The target is Gar1, a protein of the H/ACA RNA-protein complex, from a Nitrososphaeria archaeon.

Target sequence: MHLTRVLKTISWTIFKNTKTILFYVAPKITVSRIGILWRIVNNNLVIKCEKVPKLGEIVYDMKLKEVGIVRNVFGPVSQPFIEVKPNTNVQYSLGEVFYIVERAGR

The starting design is a minibinder of 84 residues: MIEVVINKKTGRVVRFILYDDDGEVLIRLDRENMYLNPTASIEEQIRLFKLYASAPLGDIDDAELESAMKPIRFRYVDEAEEAQ

Predicted complex (target, then binder):
Amino acid sequence: MHLTRVLKTISWTIFKNTKTILFYVAPKITVSRIGILWRIVNNNLVIKCEKVPKLGEIVYDMKLKEVGIVRNVFGPVSQPFIEVKPNTNVQYSLGEVFYIVERAGR
Amino acid sequence: MIEVVINKKTGRVVRFILYDDDGEVLIRLDRENMYLNPTASIEEQIRLFKLYASAPLGDIDDAELESAMKPIRFRYVDEAEEAQ
């Protein structure tokens, strides 16, 4: 089988599909601001949110360091809050902005 | 005083109400207007309501607010009573 002849016929189809297929899907990563550290209560972070993450989502600081996980979402729908259980040995300050990282495709 | 209104058929919270010492409503959060994790225990949901309620009331000092939040009263309702 002559690979070159097959590739020429396939390469028009594969070139169309290779632009599609060789559009290698690197994971799209979107960093979204969720809100600010408003209070620390019983070693949990209470974040005043403008964007509400899901339960169990990892929360990041501005340097994309993992701070903790979302344990609760609460408060009025017009001004939501979350409670984050922080990881050990993580530093944070009142008023600090936090983020989530979203990946395309789940 | 915190009043917790619960649907007696489903066991779900219908609303939280915080009253001051004179019986006036300070905060009312109805189920349709709040984030509520229905898998959380009632005790946990009360804790979260207290956590929210302690924040935005600039007219009330912390001690008065803390005193108002100590008593907890439950009211069980059916679906016809939920709007009341």

The site on Gar1 is a largely hydrophobic surface of strands and loops. The strands present Trp38, Val41, Val46, Phe74 and Phe81 alongside the polar Asn72 and Glu83, and a loop contributes Gly75, Pro76 and Val77. The binder meets this surface mainly through its first helix and the loop leading into it. All structures and binding effects here are model predictions, so experiments might show something different.

The first candidate changes binder tyrosine 35 to histidine. Relative to the starting design, it is predicted to bind about the same. In the binder's loop, Tyr35 rests against target Val52, Val73, Phe74, Val77 and Pro80 and forms a backbone hydrogen bond with Gly75. The smaller ring gives up only Val52, which suggests that this contact adds little. Tyrosine stays.

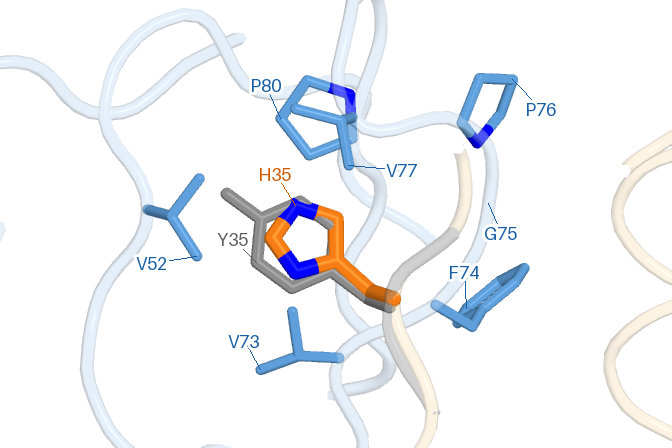
Tyrosine 35 to histidine near target Val52, Val73, Phe74, Val77 and Pro80, with the old side chain gray, the new one orange and target residues blue. These views use one predicted model apiece and draw its polar contacts as dashes; the text follows the consensus of the predictions, so the two can differ.

Changing binder leucine 51 to phenylalanine is predicted to reduce affinity sharply compared with the best design so far. From the first helix, Leu51 nestles against target Val41, Val46 and Phe74. With phenylalanine, the binder cannot be placed reliably, so its new contacts are unknown. A rigid ring may be too bulky for this patch, and leucine is kept.

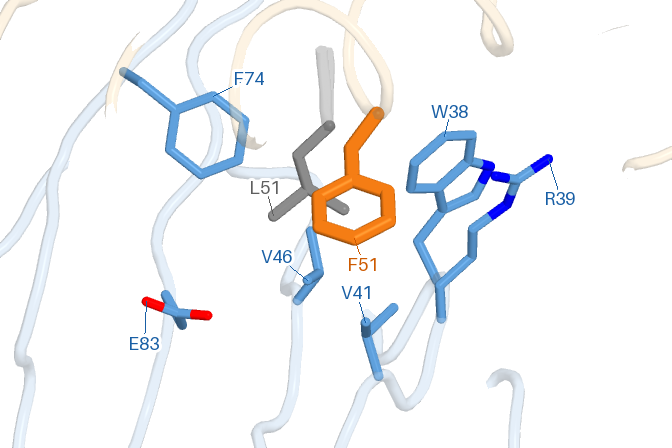
Leucine 51 to phenylalanine, with target Trp38, Val41, Val46 and Phe74.

Against the best design so far, the candidate changing leucine 48 to valine loses heavily on predicted affinity. Both side chains reach target Asn72 and Phe74 from the first helix, but the shorter valine may fill the space less well. Binder Arg47 also ends up near target Arg71, a possible source of charge repulsion. The change is dropped.

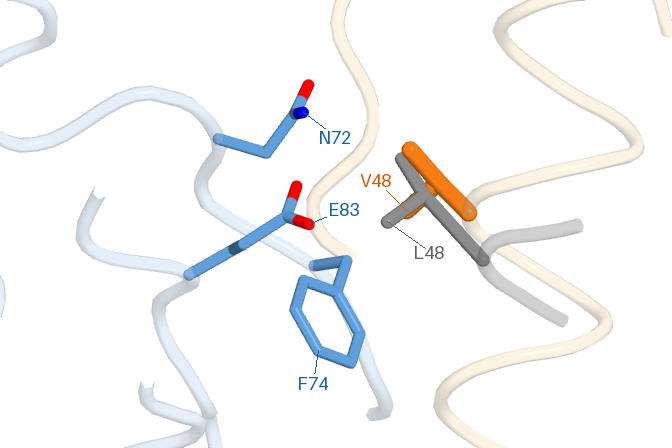
Leucine 48 to valine, with target Asn72, Phe74 and Glu83.

With binder serine 54 changed to glutamate, computed affinity stays about level with the best design so far. This helix serine hydrogen bonds to target Arg39. Glutamate could in principle pair with that arginine, yet it makes no lasting contact, so the original bond appears dispensable. Serine remains.

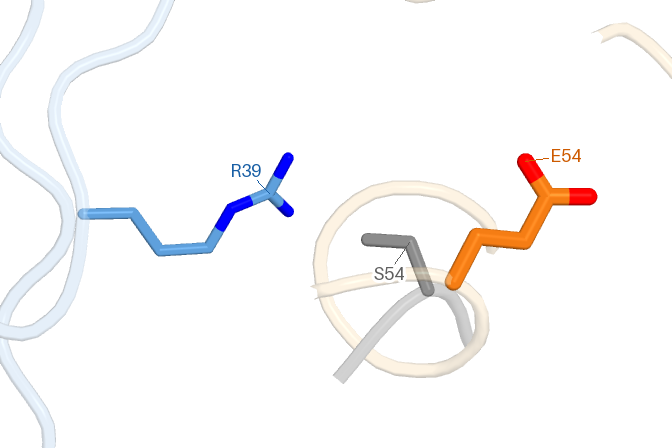
Serine 54 to glutamate, with target Arg39.

Relative to the best design so far, a binder with asparagine 33 changed to arginine is expected to bind about the same. Either residue joins this loop to target Val77 through a hydrogen bond between backbones, which probably explains why the side chain matters little. Asparagine is kept.

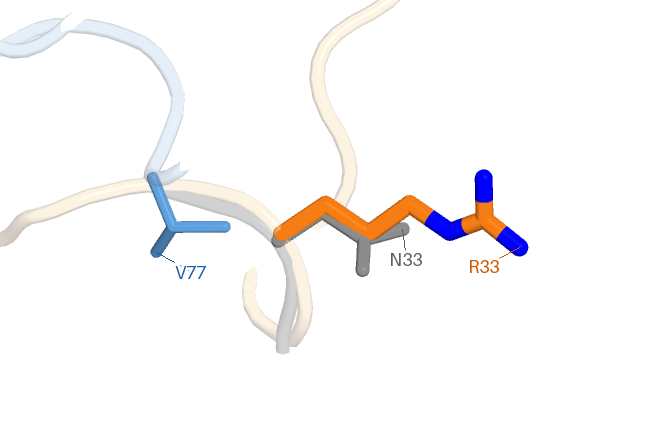
Asparagine 33 to arginine, with target Val77.

Changing binder alanine 40 to asparagine is predicted to enhance affinity over the best design so far. Ala40, in the loop before the first helix, has no stable contact with Gar1. Asparagine is longer and carries an amide that can both donate and accept hydrogen bonds. It forms one with target Asn72, the likely source of the gain, and the change is carried forward.

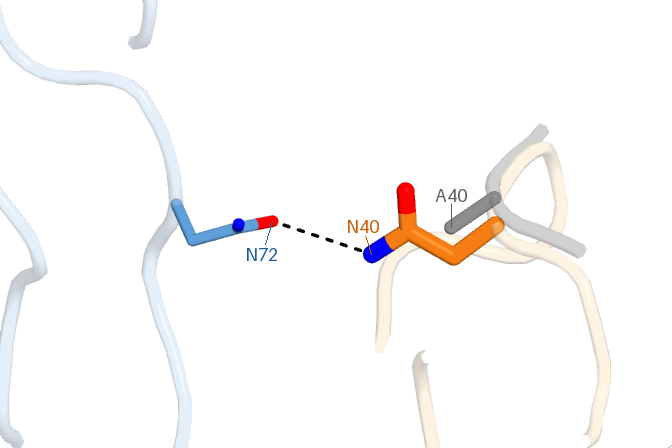
Alanine 40 to asparagine, with target Asn72.

Against the best design so far, now carrying Asn40, the arginine 47 to tyrosine candidate loses on predicted affinity. Arg47 extends from the first helix to form a salt bridge with target Glu83. Tyrosine still hydrogen bonds to that glutamate, but a neutral hydroxyl seems a weaker partner for the carboxylate than a positive charge. Arginine stays.

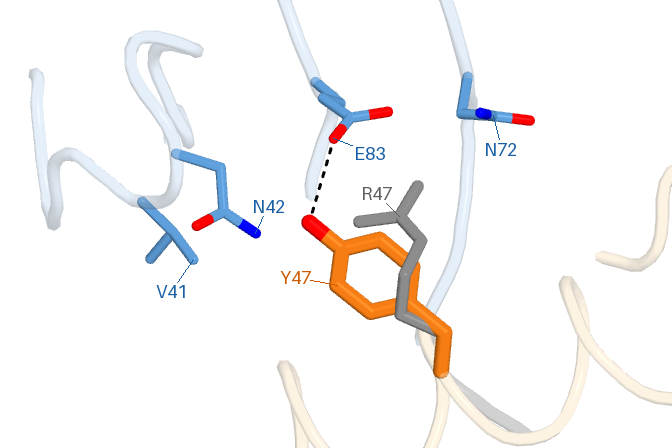
Arginine 47 to tyrosine, with target Val41, Asn42, Asn72 and Glu83.

With binder arginine 47 changed to leucine, computed affinity falls far below that of the best design so far. The salt bridge disappears, and leucine finds no steady partner. Binder Glu44 and Leu48 also lose their contacts with target Asn72, and Glu44 no longer lies near the like-charged Glu83. A polar link at position 47 may therefore help seat this part of the helix, which would fit tyrosine's smaller penalty. The change is discarded.

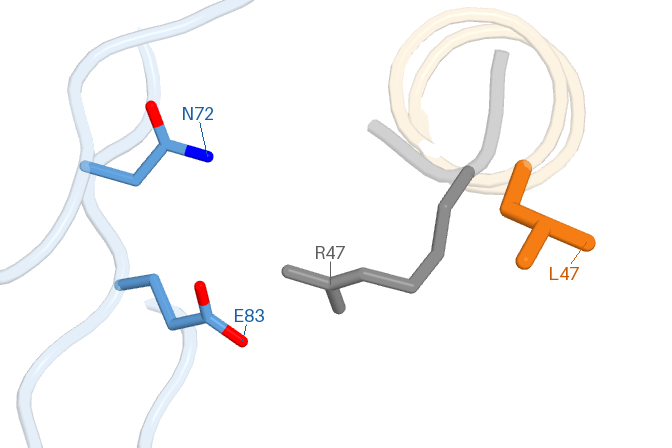
Arginine 47 to leucine, with target Asn72 and Glu83.

Relative to the best design so far, the asparagine 37 to tyrosine candidate is modelled as binding about equally well. Asn37, in the binder's loop, only grazes target Leu55, whereas tyrosine lies against both Leu55 and Val73. The contacts do not explain why this added hydrophobic packing brings no clear benefit. Asparagine remains.

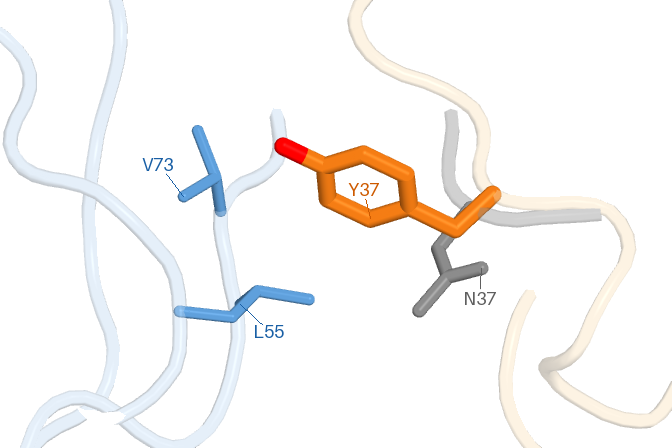
Asparagine 37 to tyrosine, with target Leu55 and Val73.

Changing binder aspartate 62 to tyrosine is predicted to roughly preserve the affinity of the best design so far. The position lies in the second helix, and neither residue engages Gar1 consistently, so trading a charge for a ring presumably has little to act on. Aspartate is kept.

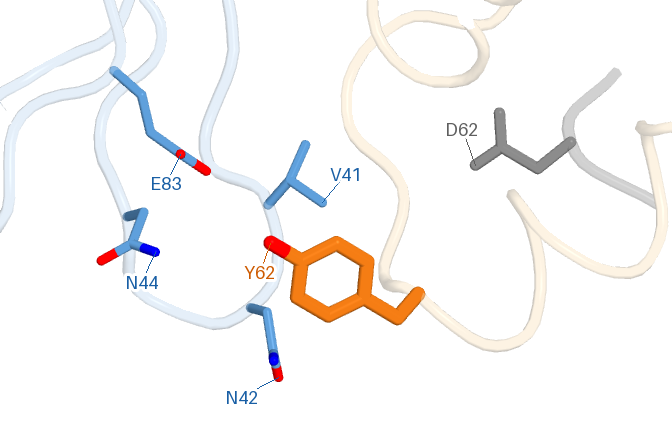
Aspartate 62 to tyrosine, with the old binder laid onto the new pose and target Val41, Asn42, Asn44 and Glu83 drawn.

Against the best design so far, the serine 54 to methionine candidate roughly ties on predicted affinity. The hydrogen bond to target Arg39 gives way to a glancing touch on the same residue. As with glutamate, losing that bond seems to cost little. Serine stays.

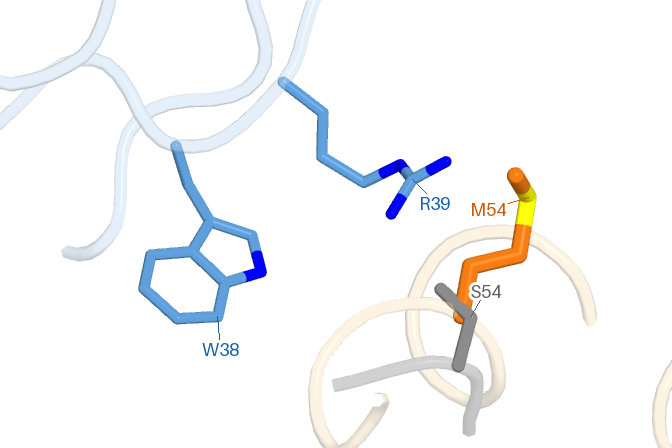
Serine 54 to methionine, with target Trp38 and Arg39.

With binder leucine 48 changed to isoleucine, expected affinity is greatly diminished versus the best design so far. Leucine sits against target Asn72 and Phe74, while the isoleucine complex is too uncertain for its contacts to be read. The two residues are the same size, which points to shape: like valine, isoleucine branches next to the backbone and may fit this helix position poorly. The change is dropped.

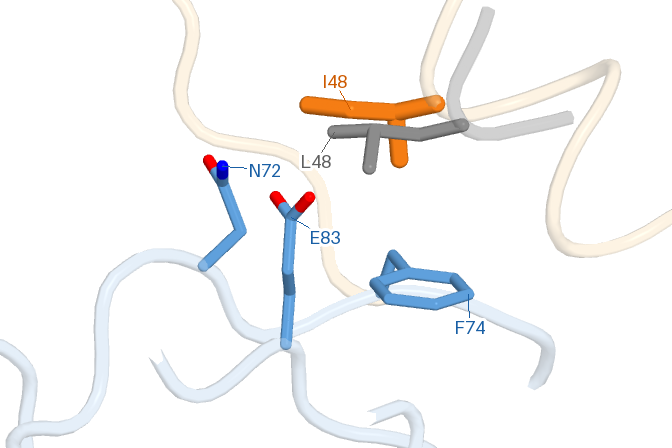
Leucine 48 to isoleucine, with target Asn72, Phe74 and Glu83.

Relative to the best design so far, a binder with tyrosine 52 changed to phenylalanine is predicted to bind much the same. From the first helix, either ring covers target Phe74, Gly75, Pro76 and Phe81, although binder Leu51 loses touch with target Val41 in this candidate. The ring appears to matter more than its hydroxyl. Tyrosine is retained.

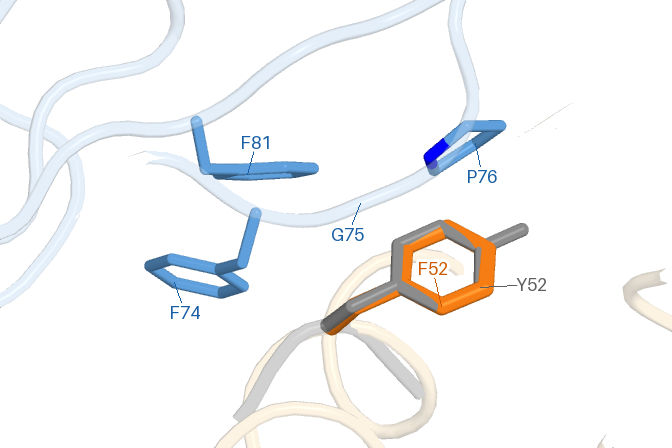
Tyrosine 52 to phenylalanine, with target Phe74, Gly75, Pro76 and Phe81.

Changing binder leucine 48 to methionine is predicted to reduce affinity greatly compared with the best design so far. Methionine meets the same target residues, Asn72 and Phe74, so the contacts alone do not account for the loss. Its flexible, unbranched chain may fit less snugly. Leucine stays.

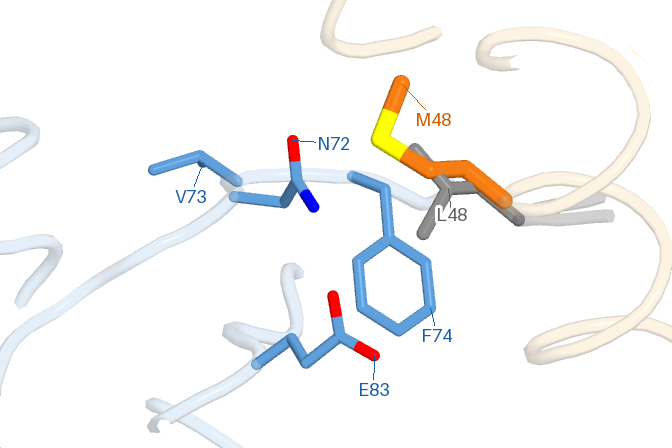
Leucine 48 to methionine, with target Asn72, Val73, Phe74 and Glu83.

Against the best design so far, the leucine 48 to tryptophan candidate loses by a wide margin on computed affinity. Tryptophan keeps the contact with target Phe74 but not with Asn72. Binder Glu44 also loses its hydrogen bond to Asn72 and its proximity to Glu83, and binder Tyr52 comes away from Phe74. The large ring seems to displace its neighbours, again suggesting a space suited to leucine's shape. The change is discarded.

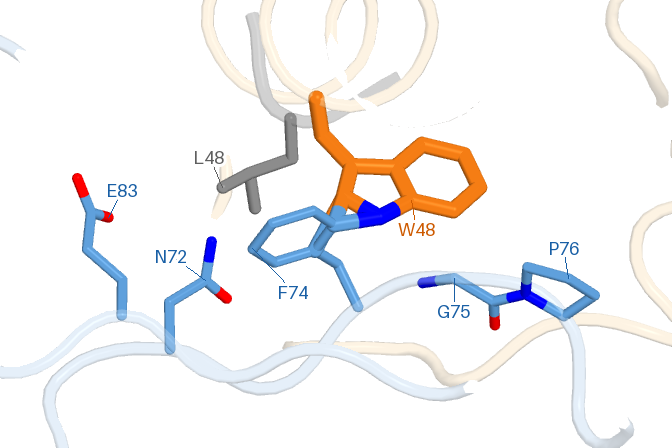
Leucine 48 to tryptophan, with target Asn72, Phe74, Gly75, Pro76 and Glu83.

With binder proline 56 changed to alanine, predicted affinity improves over the best design so far. Neither residue holds a contact with Gar1, and binder Ser54 loses its hydrogen bond to target Arg39, so the contacts do not explain the gain. Proline lacks the backbone amide hydrogen used in helical bonding, and alanine may let this end of the first helix form more regularly. The change is carried forward.

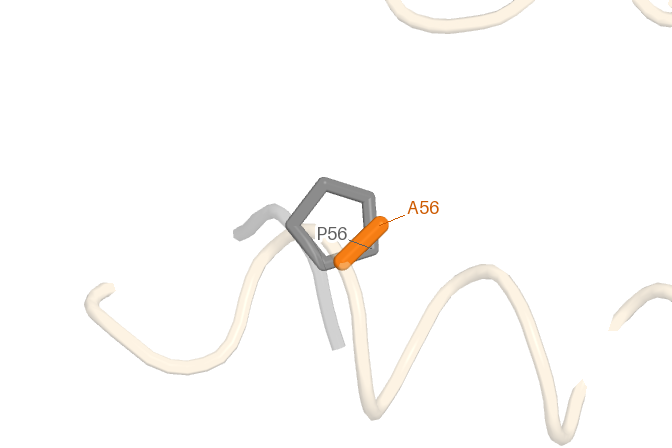
Proline 56 to alanine, with no target residue near enough to be drawn.

The best design overall combines alanine 40 to asparagine with proline 56 to alanine. It is predicted to bind far better than the starting design, and its interface is modelled with confidence.

Final sequence: MIEVVINKKTGRVVRFILYDDDGEVLIRLDRENMYLNPTNSIEEQIRLFKLYASAALGDIDDAELESAMKPIRFRYVDEAEEAQ

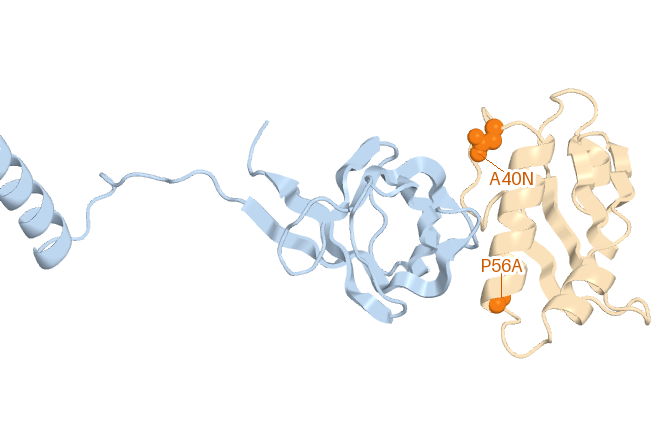
The whole final complex, with Gar1 pale blue, the binder pale orange and the side chains that differ from the start as orange spheres.

Against Gar1, the predictions favor a helix that fits closely around target Phe74. Binder position 48 calls for leucine, since valine, isoleucine, methionine and tryptophan all carry large predicted penalties. Position 51 strongly prefers leucine to phenylalanine, while position 52 accepts either tyrosine or phenylalanine. Beside this core, the predictions favor a positively charged arginine at binder position 47 facing target Glu83, and an asparagine at position 40 hydrogen bonding to target Asn72.

The binder's loop holds target Gly75 and Val77 through backbone hydrogen bonds, and the changes tried at binder positions 33, 35, 37, 54 and 62 make little predicted difference. The choices the predictions argue against are reshaping the core leucines, replacing Arg47 with a neutral side chain, and leaving proline at position 56 where alanine can go.